A binder for this site has to cover a greasy patch of helix while satisfying the charged side chains along its border. Burying methionine, valine and phenylalanine is generally rewarding, but burying a carboxylate or an arginine without a partner is costly. The target is a BlaI/MecI/CopY family transcriptional regulator from Bacteroidales, possibly a single domain of it, and the binder is a nanobody. All structures and outcomes here come from computational prediction rather than measurement, and real binding may differ.

Target sequence: MPKLTEKEEEVMTFFWQNGRLAIRDVVALYPEPQPHFNTVSTYVHILEKKGYLTREKVGNSLAYSSAIDIEDYRKSTMKGVIRRFFDNSYMKIVSSFIKDEDISVDELKELIKIVEQNKEKK

Starting nanobody: QVQLVESGGGLVQAGGSLRLSCAASRSKGRILYWGWYRQAPGKQRELVADIFLAVFPSYADSVKGRFTIARDNAKNTAYLQMNSLKPEDTAVYYCNAFLLGGGLESLWGQGTQVTVSS

A model of the two together, with the target as the first chain:
């Protein structure tokens, strides 16, 4: 599953909150002024191609549902990984990583920067 | 371009075992995280097991005690040992990895089919 853009994540949020939706239903969920149908259709098809949505025939029309639950999606993100593995005691965790992995000084610096940036945004 | 390739899937009888592998196509950068997800027909993709470095494995409740995640840094490979398989374990299994190098980059494999017959 490729990374979602901010706009794609917005569309996925409609599906996570509302379940199965047709494209017209997604358009109706936007505040005014609502996007054109074709704009939303493009995002839905991108998300289907990326593996985030699955299509289903409902009568004579198409509807879409999320292919991954929001909580499992969050676990697959960098923020979710950092939160699960680095919550509460970063210094102990970093010390263990140096001993276990032979991680380089440059790699450790990059990892610490990423972890601190995600902690500060909270 | 780093690609992840899963292997080791197949057909197995209930109670049997399989070992899945996920290999990264290149050794540039360090893979800090490996995750295994699965998606059964008509169901959502779900996290099965993951590990950060060699230290912090975790498992979904439905697989605890039956599945073991491991990694081999020298081969840039992760493994999922699946024992005591049940028909409800039937799914496409996907590996996920985070590559360190210019940020954390998320990678996904294309999946391997596991089918458990009763």
């Amino acid at each position: 599953m490729p990374k979602l853009t901010e706009k794609e994540e917005e569309v996925m949020t409609f599906f996570w909150q509302n379940g199965r939706l047709a494209i017209r239903d997604v358009v109706a969920l936007y505040p005014e002024p609502q996007p054109h149908f074709n704009t939303v259709s493009t995002y839905v098809h991108i998300l289907e191609k990326k593996g985030y949505l699955t299509r289903e025939k409902v009568g004579n029309s198409l509807a879409y549902s999320s292919a991954i639950d929001i909580e499992d999606y969050r676990k697959s993100t960098m923020k979710g990984v950092i939160r699960r593995f680095f919550d509460n005691s970063y210094m102990k965790i970093v010390s263990s990583f140096i001993k276990d992995e032979d991680i380089s000084v440059d790699e450790l610096k990059e990892l610490i920067k990423i972890v601190e940036q995600n902690k500060e945004k909270k | 371009q780093v690609q992840l390739v899963e292997s080791g899937g197949g057909l197995v009888q209930a109670g049997g075992s399989l070992r899945l592998s996920c290999a990264a196509s290149r050794s540039k950068g360090r893979i800090l995280y490996w995750g295994w997800y699965r998606q059964a027909p008509g169901k959502q993709r779900e996290l099965v097991a993951d590990i950060f470095l060699a230290v912090f494995p975790s498992y979904a409740d439905s697989v605890k005690g039956r599945f073991t995640i491991a990694r081999d840094n020298a081969k840039n490979t992760a493994y999922l040992q699946m024992n005591s398989l049940k028909p409800e374990d039937t799914a496409v299994y996907y590996c996920n990895a985070f590559l360190l190098g210019g940020g954390l980059e998320s990678l996904w494999g294309q999946g391997t089919q596991v089918t458990v017959s009763s």

Numbering runs sequentially along each chain, with no antibody scheme. Target residues are always labelled as such, and all others belong to the nanobody.

In the starting model, Y33 of CDR1, F52 of CDR2 and F98 of CDR3 gather around target V81 and its hydrophobic neighbours. R30 forms a salt bridge with target E107, and D50 forms one with target R84. Framework residues Y37, Q44, R45 and W108 add hydrogen bonds to the target's backbone. This design is the current lead until a variant outranks it.

The first trial is Y33M, in CDR1, where the tyrosine rests against target V81 and F85. Predicted binding is probably indistinguishable from that of the current lead. The pose shifts: the methionine meets target M78, F52 reaches target I82, and Y37 loses its hydrogen bonds to the backbone of target D72 and S76. Gains and losses appear to cancel, and the tyrosine stays.

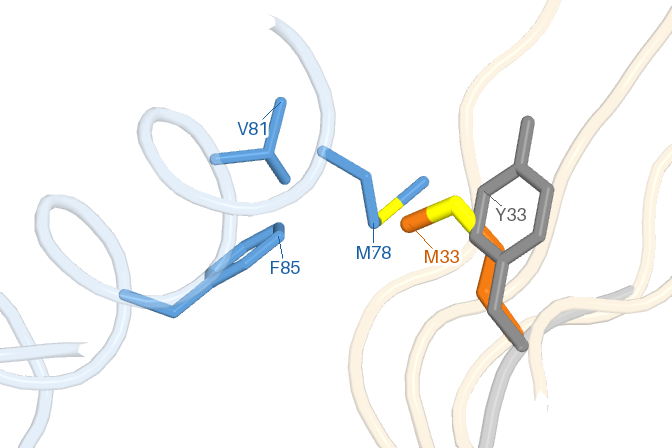
Y33M near target M78, V81 and F85, with the old binder laid onto the new pose, the old side chain in gray, the new one in orange and target residues in blue. Only one of the repeated predictions is pictured each time, with dashes for its possible hydrogen bonds; the text goes by what most predictions agree on, which may be fewer bonds.

Trial 2, S106G, removes a CDR3 side chain that only grazes target S76. Interaction with the target is predicted to be favoured, and this variant becomes the current lead. The glycine makes no steady contact, but F52 now reaches target I82 and L111, and D50 settles against target F85, while L32 lets go of target L111. The benefit is probably indirect, with glycine's freer backbone letting the loops seat differently.

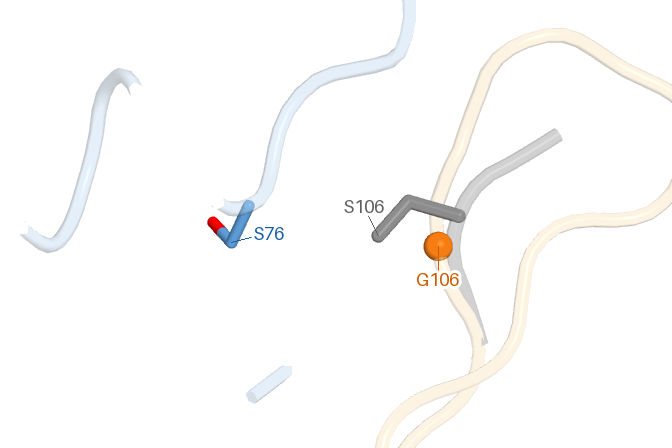
S106G beside target S76.

Trial 3 is R30Y in CDR1. In the current lead, the arginine pairs with target D100, hydrogen-bonds to the backbone of target D102, and lies against target I103 and E107. The prediction is that the binder may well bind far less avidly. No reliable pose emerges, so there are no new contacts to read. Tyrosine is large and can donate a hydrogen bond, but it lacks the positive charge that this acidic stretch seems to require. R30 is kept.

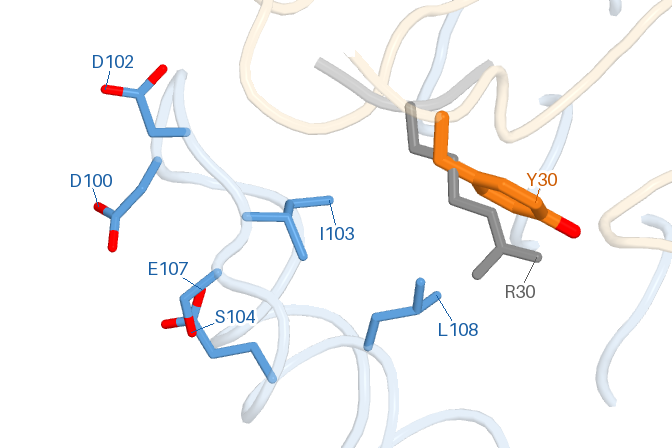
R30Y among target D100, D102, I103 and E107.

Trial 4 repeats Y33M, now alongside G106, with the tyrosine still lying on target V81 and F85. This binder is predicted to grip the target much worse, and the model cannot place it with confidence. Perhaps the shifted pose that accommodated methionine before is less accessible with G106, though the contacts do not show this. Y33 stays, and the lesson is that a substitution tolerated in one background needs testing again in another.

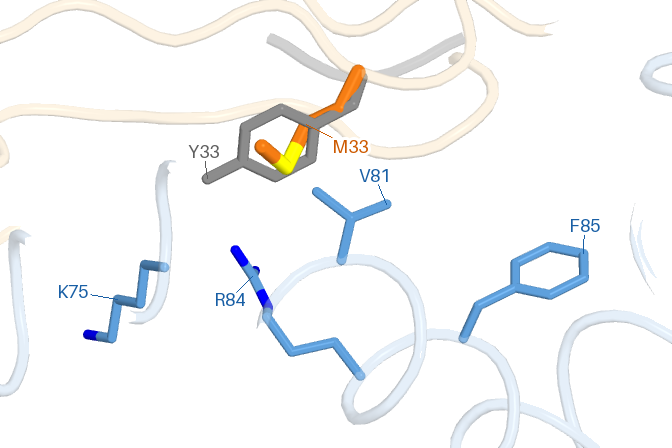
Y33M near target K75, V81, R84 and F85.

Trial 5 combines Y33D with L53T. The tyrosine covers target V81 and F85, and the CDR2 leucine touches target F97 and I103. Following these substitutions, the binder is expected to bind much less tightly, and it has no dependable pose. Both replace a large side chain on hydrophobic surface with a smaller, more polar one, so either could be responsible. Neither is carried forward.

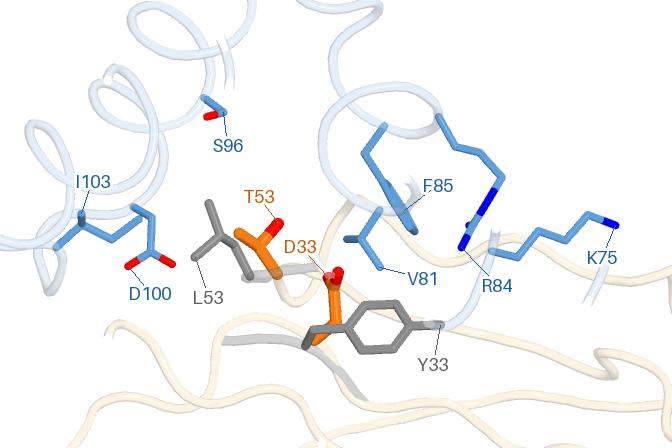
Y33D and L53T near target V81, F85 and I103, with the variant laid onto the earlier design's pose.

Trial 6 is L32S, at a CDR1 leucine that no longer has a steady partner on the target. The variant is flagged as probably tighter in predicted binding, and it takes over as the current lead. The serine only brushes target E107. In CDR2, V55 gains target F85 and F86, and S58 gains target F85. Meanwhile R30 leaves target I103, Y33 leaves target F85, and L53 leaves target F97. Trimming an idle leucine may let CDR2 close over the target's paired phenylalanines.

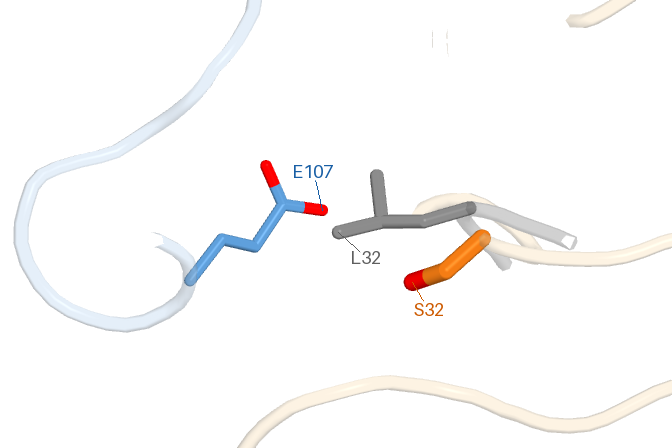
L32S beside target E107.

Trial 7 pairs A54E in CDR2 with G101D in CDR3. The alanine sits against target D100, and the glycine is just within reach of target E110. Under this variant, the predicted interaction is strongly disfavoured, and no convincing complex forms. Each substitution puts a carboxylate beside one of the target's own, so repulsion is plausible, as is crowding where a very small residue used to be. The blame cannot be divided, and both are dropped.

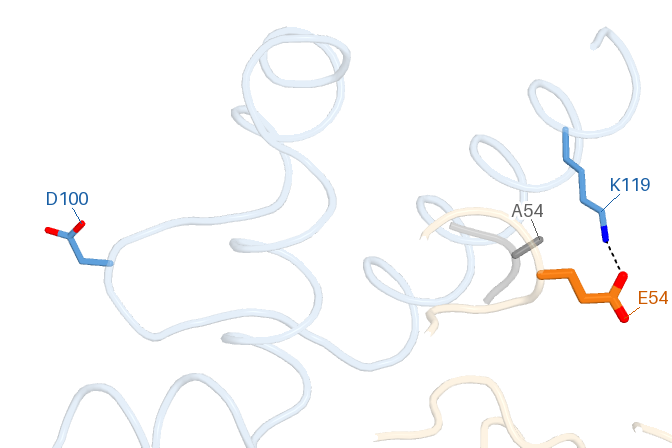
A54E with target D100 and K119.

Trial 8, D50N, alters the CDR2 aspartate that pairs with target R84 and leans on target F85. By prediction, the binder may well bind far less avidly, and its position on the target becomes uncertain. Asparagine keeps nearly the same shape while giving up the charge, which points to the salt bridge as the thing that matters. The current lead stands.

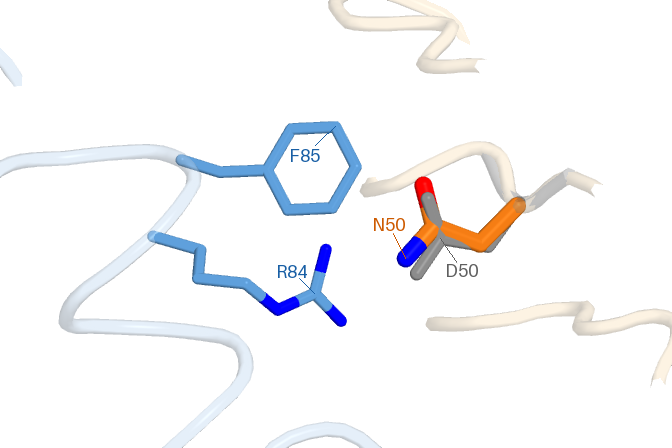
D50N near target R84 and F85, with the variant laid onto the earlier design's pose.

Trial 9 tries D50Y at the same contact with target R84 and F85. The modelled grip on the target is much worse, again without a trustworthy pose. An aromatic ring can in principle stack on arginine or phenylalanine, but here it evidently does not make up for the carboxylate. Both replacements remove the negative charge, and D50 is retained.

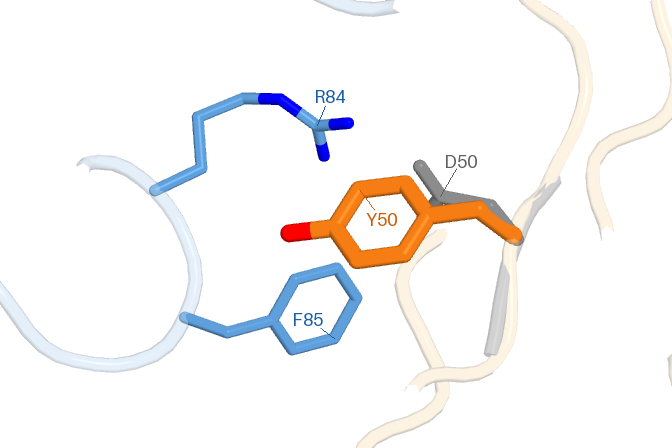
D50Y near target R84 and F85, with the variant laid onto the earlier design's pose.

Trial 10 is F52M. This CDR2 phenylalanine nestles among target V81, I82, F85, F86 and L111. Following the substitution, the binder is predicted to bind much less tightly and finds no settled position. Methionine is also hydrophobic, but a slim, flexible chain probably cannot fill this space as a broad, rigid ring does. F52 remains.

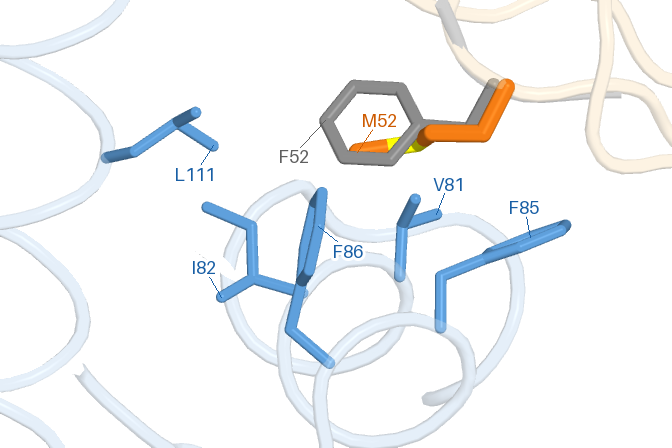
F52M among target V81, I82, F85, F86 and L111, with the variant laid onto the earlier design's pose.

Trial 11, V55S, changes the CDR2 valine that lies across target F85 and F86. Predicted binding is probably far looser than the current lead's, and no firm pose is found. Serine gives up the branched hydrocarbon and presents a hydroxyl to aromatic rings, a likely poor exchange. The valine is kept.

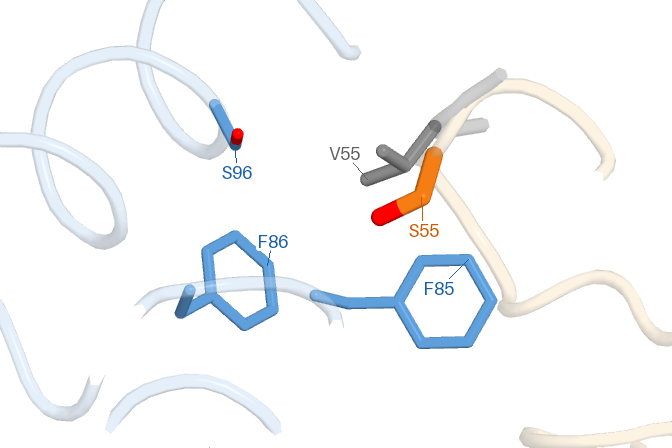
V55S near target F85, F86 and S96, with the variant laid onto the earlier design's pose.

Trial 12 returns to R30Y, now with S32 nearby. The arginine here bridges both target D100 and E107 and hydrogen-bonds to the backbone of target D102. Interaction is predicted to be strongly disfavoured, with no credible placement of the binder. The same result in two backgrounds strengthens the inference that this position needs its charge, and R30 stays.

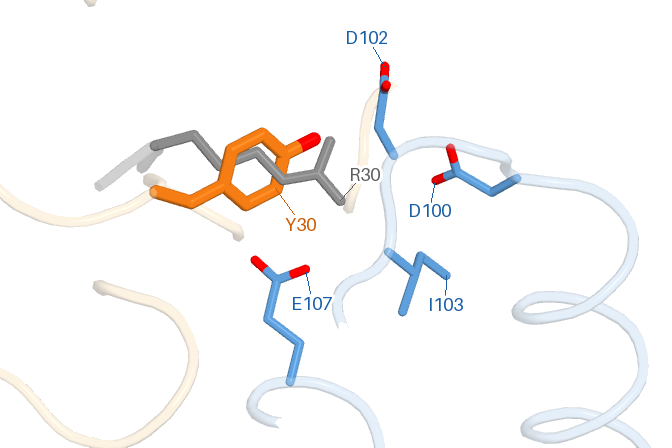
R30Y among target D100, D102, I103 and E107, with the variant laid onto the earlier design's pose.

Trial 13 is L104N, at a CDR3 leucine in only light contact with target M78. The model suggests that the binder may well bind far less avidly. The asparagine skims target T77, M78 and K79. Elsewhere, R71 gains a salt bridge to target E101 and F98 reaches target T77, but L47 loses its hold on target D72 and K75, and R30 no longer rests on target D102. The leucine's slight contact hardly explains so large a drop, so its hydrophobic bulk may also support the loop. L104 is retained.

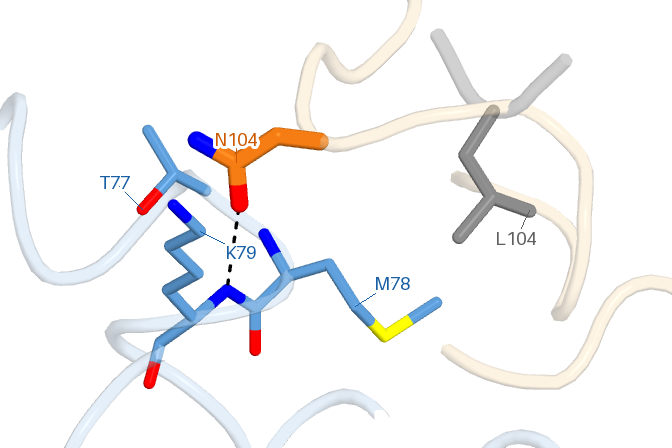
L104N near target T77, M78 and K79, with the old binder laid onto the new pose.

Trial 14, A54K, lengthens the alanine that sits against target D100 and gives it a positive charge. This binder is computed to grip the target worse. The lysine still touches target D100 but forms no salt bridge, and S58 loses target F85. Since neither charge has helped here, although glutamate was never tested alone, the position may simply prefer a small side chain. The alanine stays.

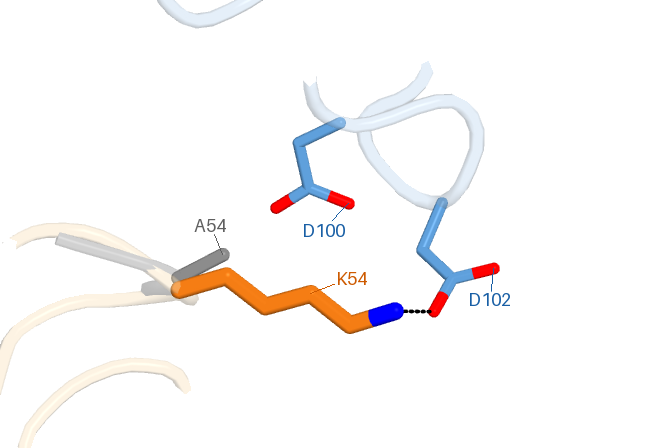
A54K beside target D100 and D102.

Trial 15 is F56H in CDR2, where the phenylalanine now makes only glancing contact with target F85. Following this substitution, the binder is expected to bind much less tightly, and the model offers no assured pose. The direct contacts do not account for this. The more hydrophobic ring may help organise CDR2, and it is kept.

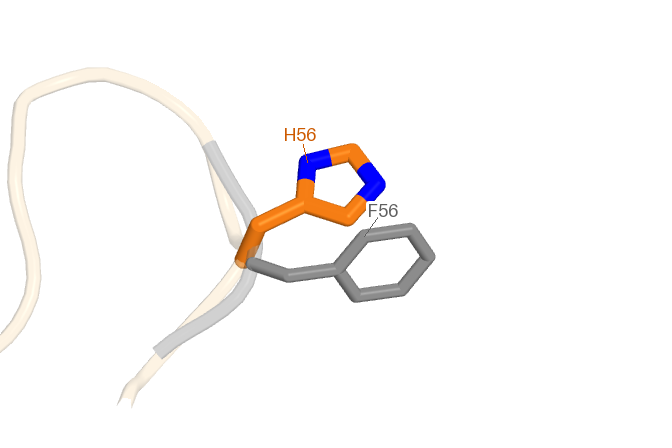
F56H, with the variant laid onto the earlier design's pose and no target residue close enough to be drawn.

Trial 16 brings S58M and G101K together. The serine lies on target F85, and the glycine grazes target E110. The pair is flagged as probably tighter in predicted binding, and this becomes the current lead. The methionine keeps the contact with target F85, the lysine just reaches target D106, and L53 gains target L111. Methionine offers the phenylalanine more nonpolar surface, and lysine may suit the acidic surroundings even without a salt bridge. Neither is tested alone, so the credit belongs to the pair.

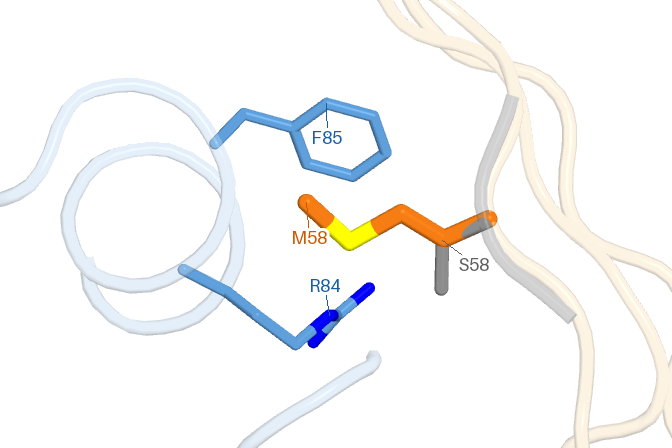
S58M near target R84 and F85.

Trial 17, P57I, replaces a CDR2 proline that has no steady contact with the target. Under this variant, interaction is predicted to be disfavoured. The isoleucine brushes target F85, and F56 comes to rest on target F85, F86 and S96, but L53 loses target F86, I103 and L111. Proline's constrained backbone probably holds the loop in a shape that seats L53, and the new contacts do not seem to repay that loss. P57 remains.

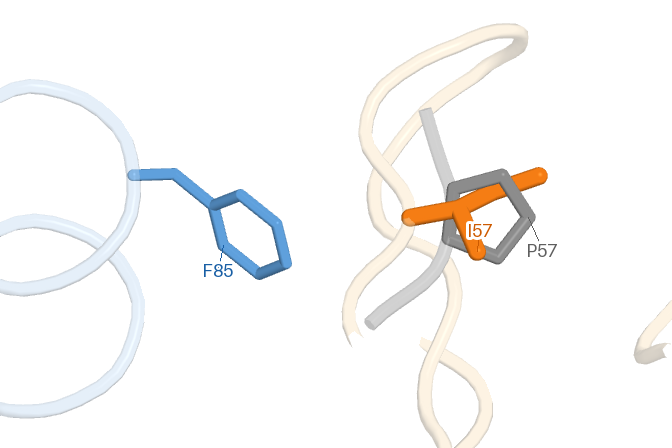
P57I beside target F85.

Trial 18 is L104M, again at the leucine that lightly touches target M78. By prediction, the binder may well bind just as before. Methionine makes the same faint contact. Set beside the asparagine result, this suggests that the position wants a sizeable nonpolar side chain and is less particular about its shape. With no clear gain, the leucine stays.

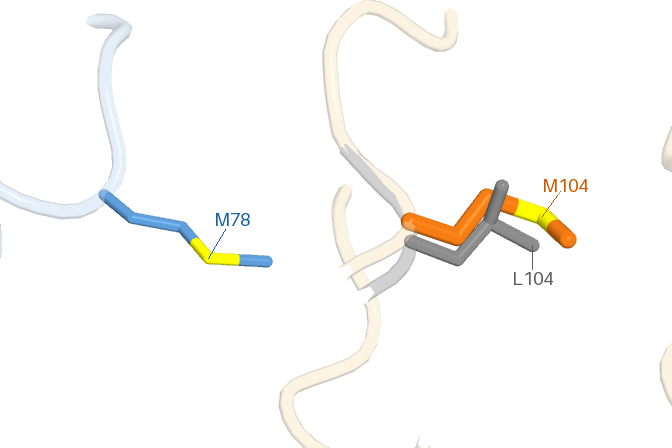
L104M beside target M78.

The best design overall is the one from trial 16, which carries L32S, S58M, G101K and S106G. Its modelled interface is confident, and it is predicted to bind far better than the starting nanobody.

Final nanobody: QVQLVESGGGLVQAGGSLRLSCAASRSKGRISYWGWYRQAPGKQRELVADIFLAVFPMYADSVKGRFTIARDNAKNTAYLQMNSLKPEDTAVYYCNAFLLKGGLEGLWGQGTQVTVSS

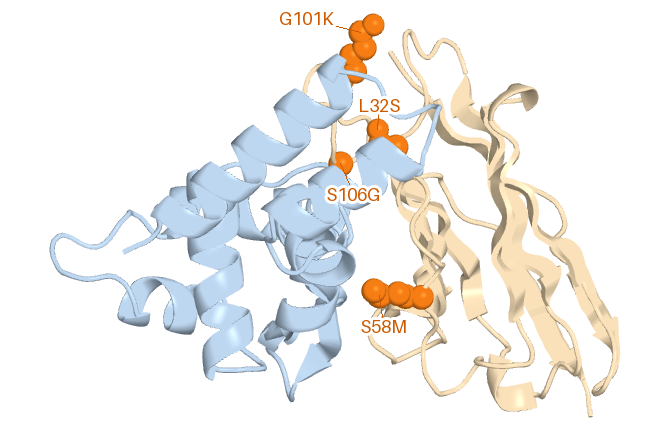
The whole final complex, with the target in pale blue, the binder in pale orange and the side chains that differ from the start as orange spheres.

For this target, the predictions favour a hydrophobic centre flanked by matched charges. The centre needs an aromatic ring at F52, among target V81, I82, F85, F86 and L111, with nonpolar support from V55 and probably L53 and M58. Tyrosine is the safer choice at position 33, over target V81. At the edges, the predictions favour a negative charge at D50 for target R84 and a positive one at R30 for the acidic stretch from target D100 to E107. The final model also relies on framework hydrogen bonds from Y37, Q44, R45, L47 and W108, on packing by F98 and L100, and on a salt bridge from E105 to target K3, though none of these positions is varied.

Residues with little direct contact matter too. The predictions favour small ones at positions 32, 54 and 106, proline at 57, phenylalanine at 56, and leucine or methionine at 104, while lysine at 101 is favoured in company with M58. They argue against neutralising R30 or D50, putting small polar groups on the hydrophobic patch, adding carboxylates beside the target's acidic residues, and assuming that a residue which hardly meets the target is free to change.